# Sequence edits at an antibody interface

The target is a glutamine amidotransferase type-2 domain-containing protein from Planctomycetota.

Target sequence: MTASHLVEGDKFAAIRDYVHNELCQRNQLEKDAFLMAERVLTRGGSPCGFYFCIYGPRSVRLTAVWDLQQGTIFFYDSLGRRAACCQVSDCV

Starting antibody Fv, with each chain numbered sequentially: VH: QVQLVQSGAEVKKPGASVKVSCKASGYTFTDHRMNWVRQAPRQGLEWMGMILVADGETRYAQKFKDRVTMTRDTSTSTVYMELSSLRSEDTAVYYCARSTIIDGFHDSLGYWGQGTLVTVSS VL: DIVMTQTPLSLSVTPGQPASISCRSSESDLSDYDEHFPYWYLHKPGQPPQLLIYDDSDRASGVPDRFSGSGSGTDFTLKISRVEAEDVGVYYCMQDYEGLYTFGGGTKVEIK

Structure prediction before any mutation:
């Protein structure tokens, strides 16, 4: 299942870029030096969001979750704890 | 080639502390997390916690958080696990295990040290 | 606290016959999503644990295709289509809930 099936492509690209920049800035990484992967998340077998992950050179796995139902992006630190969140309307 | 070489077996009395070392080689030490897992006799594997080697931040299983300290020395590529206030039920083989990211999403315990037997007896 | 319950505690299997091991995770308020499928490890006597399966059904490098995994929600299964002598050991499921790992209690597999 691709992102374009769940969300308008221009909106997905904007949110993806926002998440990428935020993960890099929050962790003092050089912007665009690290690729970010994404994956559709499910809840009870139903698609409900997107999971974003950067694997950094300093053992960091930096993640964010875009929950479509809440309209919220959750940012996690390298220990897996929720560090911040924002409303998608504030990113667009 | 990734290798994790642990310090030798230890015999301790109740109430003492033990500090087990794990020397890493064959990869960039600061690029990975290090975990500690133990196994008591005739028991299963039990995750104790982990350390982010690059900055020294730790996260511990609730059971151990008041007694365990994990540290590292980047100059010697060595991580340490110290367990205090030892009890007889802390007798176990203690393993270091390096995180290995698979497909950019999954963080497995892909490389393990040989284990260190710690015996707590009066 | 997350608890993973494995069944059975032990299996005695005739060589060439199948084996099936189940793992059930307790509910956790640390995860809102399905994507935390278990890992499966084999711990053979005298060796460190070895990763077999991650992400539902994906085999780690070098793991034979007689090993397969499946899962739905909090219920997970490891199957060995034909048990061989080198498969003897204790099998563990494990979950990674937002950076906290939990192992199941283990299932000992023996040849009879």
């Amino acid at each position: 299942m691709t992102a374009s099936h769940l969300v308008e492509g221009d909106k997905f690209a904007a949110i993806r870029d926002y998440v990428h920049n935020e993960l890099c800035q929050r962790n003092q990484l050089e912007k665009d030096a690290f690729l970010m992967a994404e994956r559709v998340l499910t809840r009870g077998g139903s698609p409900c969001g997107f999971y974003f992950c950067i694997y950094g050179p300093r053992s960091v796995r930096l993640t964010a979750v875009w929950d479509l139902q809440q309209g919220t992006i959750f940012f996690y630190d390298s220990l897996g704890r929720r560090a911040a969140c924002c409303q998608v309307s504030d990113c667009v | 080639q990734v290798q994790l070489v642990q310090s030798g077996a230890e015999v301790k009395k109740p109430g003492a502390s033990v500090k087990v070392s794990c020397k890493a080689s064959g990869y960039t030490f600061t690029d990975h997390r290090m975990n500690w897992v133990r196994q008591a006799p005739r028991q299963g594997l039990e995750w104790m916690g982990m350390i982010l080697v690059a900055d020294g931040e730790t996260r511990y299983a609730q059971k151990f958080k008041d007694r365990v300290t994990m540290t590292r020395d980047t100059s010697t590529s060595t991580v340490y696990m110290e367990l205090s206030s030892l009890r007889s039920e802390d007798t176990a083989v203690y393993y270091c295990a390096r995180s290995t990211i698979i497909d950019g999403f999954h963080d497995s315990l892909g490389y393990w040290g040989q284990g260190t037997l710690v015996t707590v007896s009066s | 606290d997350i608890v993973m319950t494995q069944t059975p505690l032990s299996l005695s299997v005739t060589p060439g016959q199948p084996a099936s091991i189940s793992c059930r995770s307790s509910e956790s308020d640390l995860s809102d999503y399905d994507e935390h499928f278990p890992y499966w490890y084999l711990h053979k006597p005298g060796q460190p644990p070895q990763l077999l399966i991650y992400d539902d059904s994906d085999r780690a490098s070098g793991v034979p295709d007689r090993f397969s995994g499946s899962g739905s929600g909090t219920d997970f299964t490891l199957k060995i289509s034909r048990v061989e002598a080198e498969d003897v050991g204790v099998y563990y499921c494990m979950q990674d809930y937002e950076g906290l790992y939990t192992f199941g209690g283990g299932t000992k597999v023996e040849i009879k």

All structures and effects on binding described here are computed predictions, not laboratory measurements.

## Round 1

The edits are heavy L52Y and F105G. Heavy L52 rests on target L79, while heavy F105 lies against target A37, E38, R39, Y51 and C53.

Carrying both, the binder is predicted to bind less well than the start, which remains the working design. No reliable pose emerges. Losing the large ring is a plausible cost, but the tyrosine may also contribute.

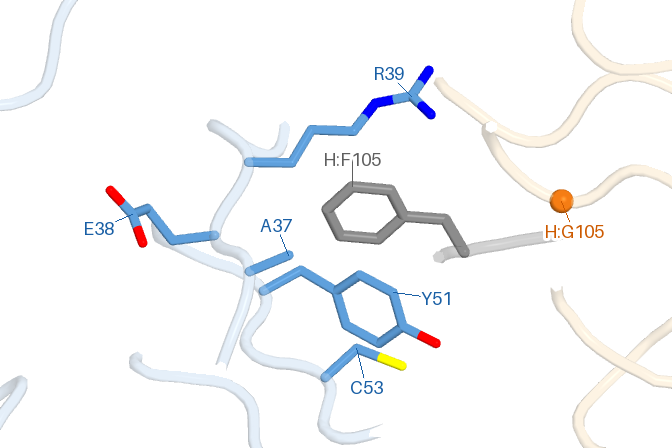
Heavy F105G overlaid on the earlier pose, with the old side chain gray, the new residue orange, and target A37, E38, R39, Y51 and C53 blue. Dashes in these pictures mark polar contacts in a single prediction; only those that persist from model to model count as bonds in the text.

## Round 2

Heavy V53P comes with light Y33F. The valine has no lasting target contact; the tyrosine touches target L41, C48 and V65 and hydrogen-bonds to D67.

Once these are in the sequence, predicted affinity is about the same, and neither is kept. Phenylalanine covers a similar patch without the hydrogen bond, suggesting that the hydroxyl is dispensable.

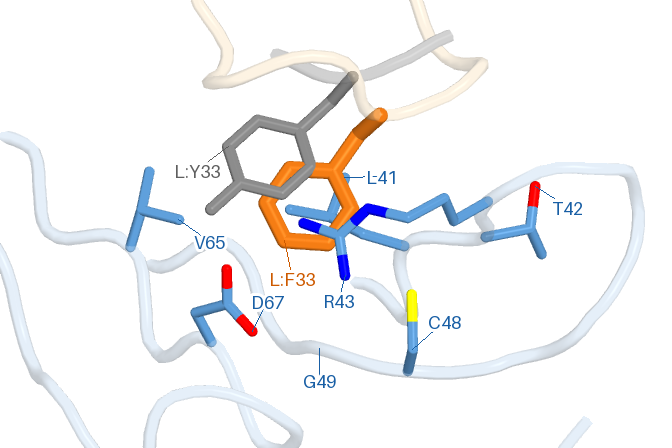
Light Y33F beside target L41, R43, C48, V65 and D67.

## Round 3

Heavy H106P replaces a histidine hydrogen-bonded to target R39, and light E98R replaces a glutamate lying against target Y76.

The variant shows reduced binding in the prediction and is dropped. Its pose is too uncertain to supply an explanation, though proline restricts a loop and arginine adds positive charge near an arginine-rich surface.

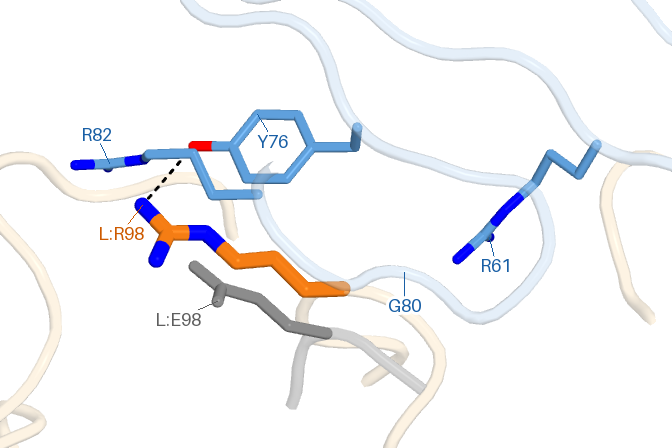
Light E98R with target R61, Y76, G80 and R82.

## Round 4

Heavy F105L is tried alone, replacing the ring that covers target A37, E38, R39, Y51 and C53.

The computed outcome is strongly positive for binding, and this becomes the working design. Leucine retains that patch except for C53. Heavy D107 gains a backbone hydrogen bond to target Y55 and a salt bridge with target R61. Heavy R33 no longer sits close to that arginine's like charge and bonds to the backbone of target S59. The smaller hydrophobic side chain probably lets the surrounding loops settle more favorably.

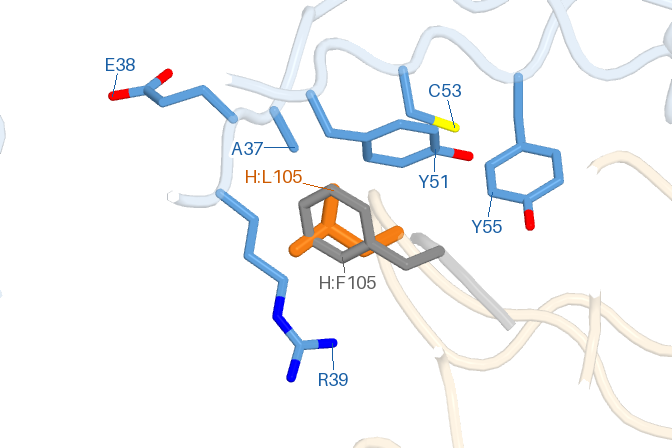
Heavy F105L against target A37, E38, R39, Y51, C53 and Y55.

## Round 5

Heavy L52F is paired with light D34Q. The leucine touches target S78 and L79; the aspartate hydrogen-bonds with the backbone of target T42, G44 and G45.

Carrying these edits, the binder is greatly impaired in predicted binding, so the working design stands. The pose shifts: heavy F52 meets target V60, light Q34 bonds to the backbone of target G80, and packing on target L79 is lost. Either larger side chain may fit the original site poorly.

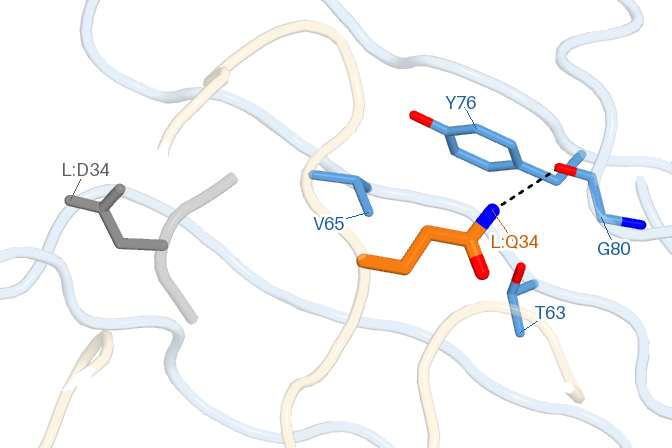
Light D34Q with target T63, V65, Y76 and G80, the earlier binder overlaid on the new pose.

## Round 6

The edits are heavy I101W and light D55E. The isoleucine contacts target Y55 and S59, and the aspartate forms a salt bridge with target R39.

With both in place, expected affinity is lower, and they are set aside. The salt bridge survives, but tryptophan keeps only the target Y55 contact, and heavy R33 again lies near target R61. The bulky ring may unsettle its neighbors, although the longer acid could share the cost.

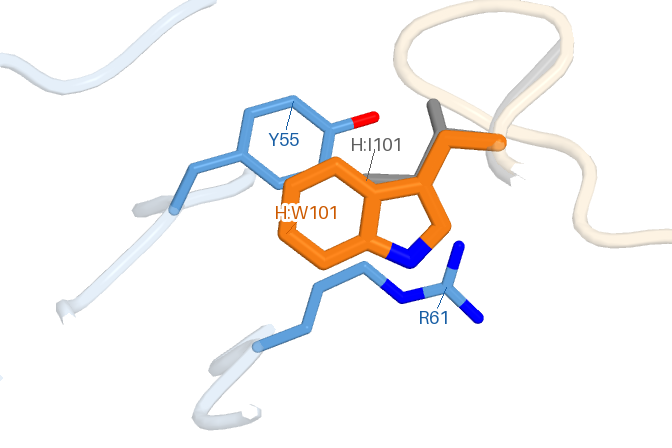
Heavy I101W with target Y55 and R61, the earlier binder overlaid on the new pose.

## Round 7

Heavy E57G and L105P alter residues resting on target L79 and on target A37, E38, R39 and Y51, respectively.

The variant shows sharply reduced modelled binding and is dropped. Glycine only grazes target L79, proline loses target A37 through R39, and heavy D107 loses its hydrogen bonds to target Y55. Lost packing and a constrained loop backbone may both matter.

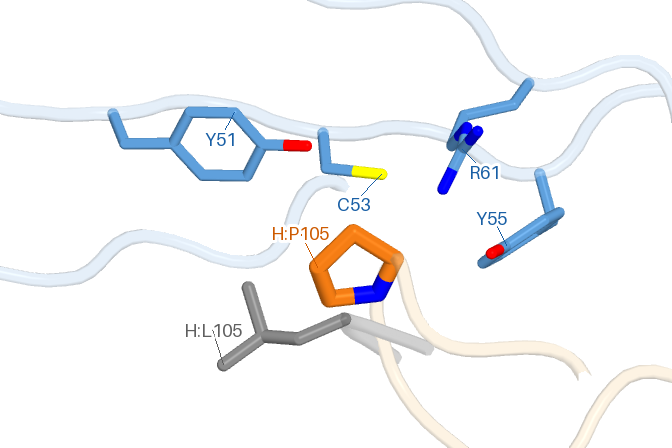
Heavy L105P with target Y51, C53, Y55 and R61, the earlier binder overlaid on the new pose.

## Round 8

Heavy R33Q accompanies heavy D55E. The arginine bonds to the backbone of target S59, while the aspartate has no stable target partner.

Against the working design, the computed outcome is positive, and both edits are carried forward. Glutamine bonds to the backbone of target R58, and glutamate forms a salt bridge with its side chain. Removing a positive charge and lengthening an acid both plausibly suit this basic region, but their contributions cannot be separated.

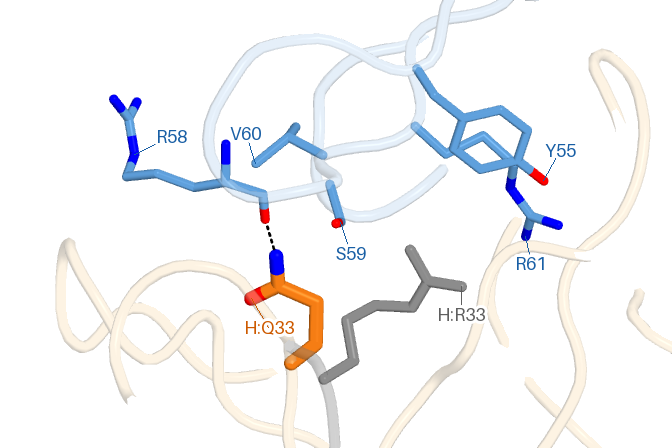
Heavy R33Q near target Y55, R58, S59, V60 and R61.

## Round 9

Heavy I101A comes with light L30F. The isoleucine lies against target Y55 and S59; the leucine makes no persistent target contact.

Carrying the pair, the binder is predicted to bind far less well, and neither edit stays. Alanine contacts only target Y55, and light F30 finds no steady partner. Lost hydrophobic bulk is a likely cost, though an indirect effect of the phenylalanine remains possible.

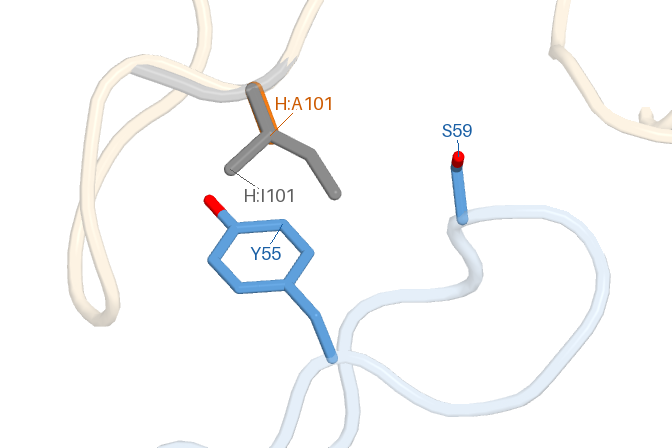
Heavy I101A beside target Y55 and S59.

## Round 10

The edits are heavy R59Y and light E35D. The arginine touches target L79 and R81, despite the latter's like charge, and bonds to the L79 backbone. The glutamate touches target L41 and bonds to both the backbone and side chain of target T42.

Once both are present, predicted affinity is lower, so the working design stands. Tyrosine retains only packing on target L79, and aspartate misses the side chain of target T42. Either lost hydrogen bond could contribute.

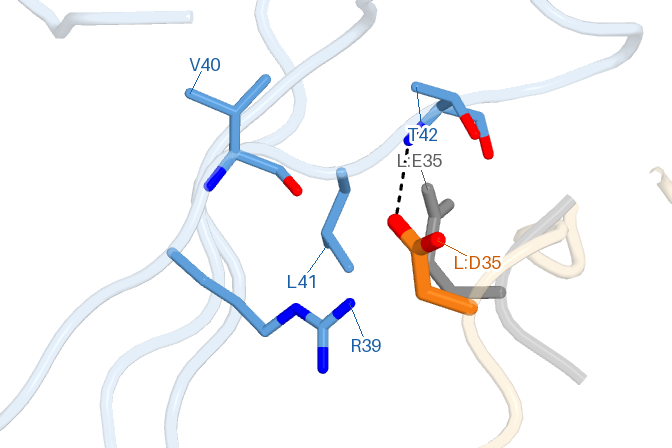
Light E35D beside target R39, V40, L41 and T42.

## Round 11

Heavy R59I and light E35R alter the same residues, which contact target L79 and R81 and target L41 and T42, respectively.

The variant shows greatly reduced predicted binding and is discarded. It docks differently, with heavy I59 on target L41 and Y51 and light R35 just brushing target S59. Losing the original polar contacts may destabilize the earlier pose.

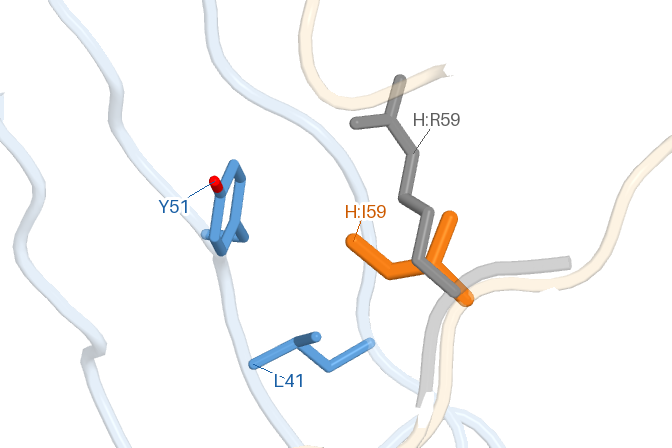
Heavy R59I with target L41 and Y51, the earlier binder overlaid on the new pose.

## Round 12

Heavy H106D is paired with light Y33H. The histidine being replaced now makes a backbone hydrogen bond to target Y55; the tyrosine covers target L41, R43, C48, V65 and D67.

The computed outcome is strongly negative, and neither edit is kept. The pose shifts, heavy D106 has no lasting contact, and light H33 scarcely reaches target L41. A smaller, more polar ring may cover this patch poorly, but the aspartate could also drive the loss.

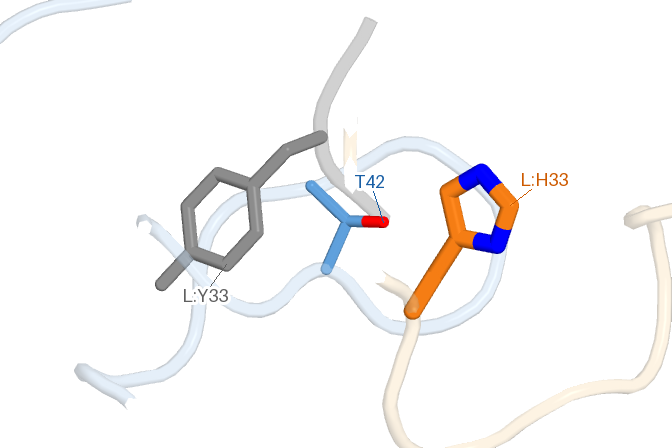
Light Y33H with target T42, the earlier binder overlaid on the new pose.

## Round 13

Heavy R59S and L105V replace the arginine on target L79 and R81 and the leucine on target A37, E38, R39 and Y51.

Carrying these, the binder is impaired in modelled binding, and the working design is retained. Serine touches target L79 without the hydrogen bond, while valine contacts target A37, Y51 and C53 but misses E38 and R39. Either side chain may be too short.

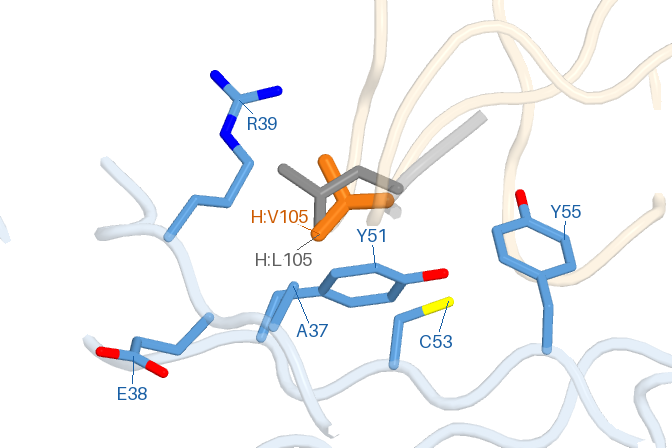
Heavy L105V with target A37, E38, R39, Y51, C53 and Y55.

## Round 14

Heavy D31E lengthens a residue whose backbone hydrogen-bonds to target S59.

With glutamate in place, expected affinity is essentially unchanged, and the edit is not adopted. The bond persists, presumably because a backbone contact depends little on side-chain length.

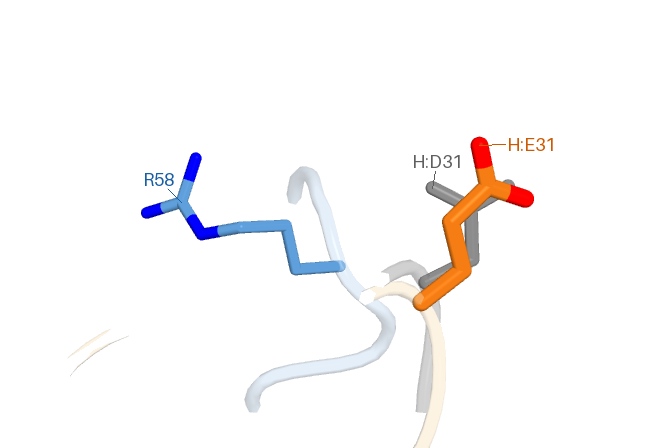
Heavy D31E near target R58.

## Round 15

Light S31A removes a hydroxyl from a residue with no consistent target contact.

The variant shows about the same predicted binding and is not kept. Alanine also lacks a steady partner, which may explain the tolerance. Light D32 gains a salt bridge with target R82, without evident benefit.

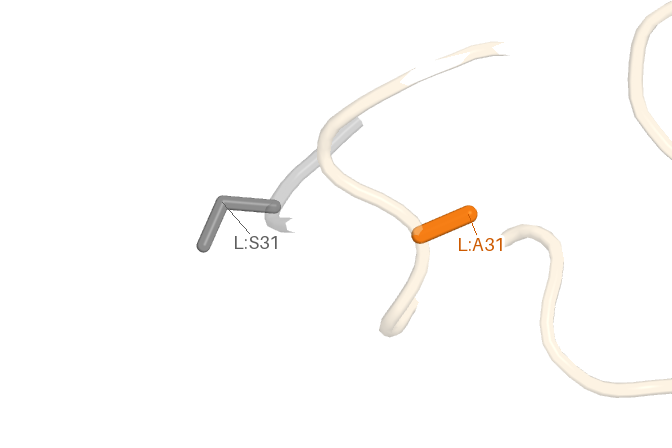
Light S31A, the earlier binder overlaid on the new pose, with no target residue near enough to draw.

## Round 16

The edits are heavy T58S and G104E. The threonine grazes target L79, and the glycine lightly touches target A37, C53 and Y55.

The computed outcome is positive for binding, and both join the working design. Glutamate rests on target A37, while serine only brushes target L79 and R81. Heavy R59 and light E98 gain contact with target G80, and light E98 bonds to target T63, although light Y33 and D34 lose some contacts. Added packing and a small readjustment may explain the gain, but neither edit is tested alone.

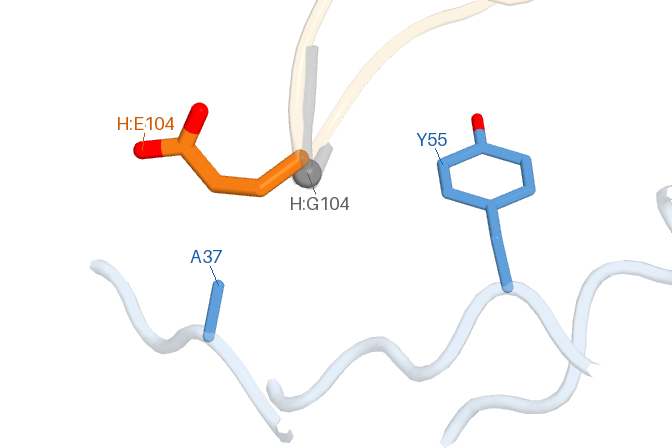
Heavy G104E beside target A37 and Y55.

## The best design and what the target wants

The best design carries heavy R33Q, D55E, T58S, G104E and F105L. It has a confidently modelled interface and is predicted to bind far better than the start.

Final sequence: VH: QVQLVQSGAEVKKPGASVKVSCKASGYTFTDHQMNWVRQAPRQGLEWMGMILVAEGESRYAQKFKDRVTMTRDTSTSTVYMELSSLRSEDTAVYYCARSTIIDELHDSLGYWGQGTLVTVSS VL: DIVMTQTPLSLSVTPGQPASISCRSSESDLSDYDEHFPYWYLHKPGQPPQLLIYDDSDRASGVPDRFSGSGSGTDFTLKISRVEAEDVGVYYCMQDYEGLYTFGGGTKVEIK

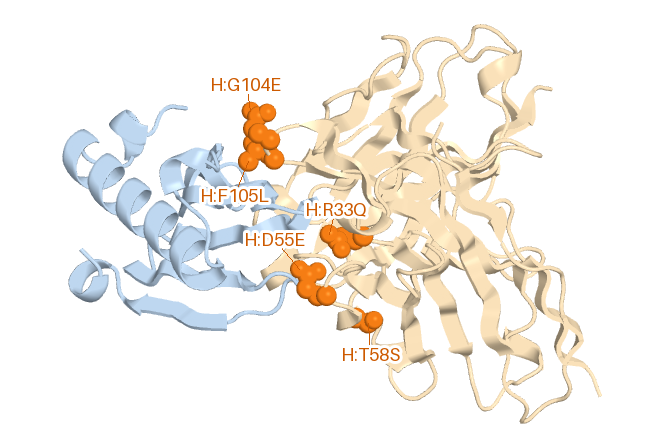
The final complex, with the target pale blue, the binder pale orange and side chains that differ from the start as orange spheres.

The predictions favor medium-sized aliphatic side chains against the target's strands. The clearest case is leucine at heavy 105, on target A37 through R39 and Y51, which outperforms phenylalanine as a single edit. Paired edits also point to isoleucine at heavy 101, on target Y55.

They also favor acids facing the target's arginines: heavy E55 for target R58, light D55 for target R39, and heavy D107 and light D96 for target R61, with neutral heavy Q33 nearby. Around target L79, the preferred design keeps heavy L52 and E57 for packing and heavy R59 for hydrogen bonds to the backbone. Light 33 appears to accept tyrosine or phenylalanine, although it finally contacts only target R43.

Variants with glycine, proline or valine at heavy 105, alanine or tryptophan at heavy 101, or aromatics at heavy 52 are predicted to bind less well. So are those that replace heavy R59 or H106, or reverse the charge of light E35 or E98. Each of these edits comes with a second one, so the case for avoiding any one of them is tentative.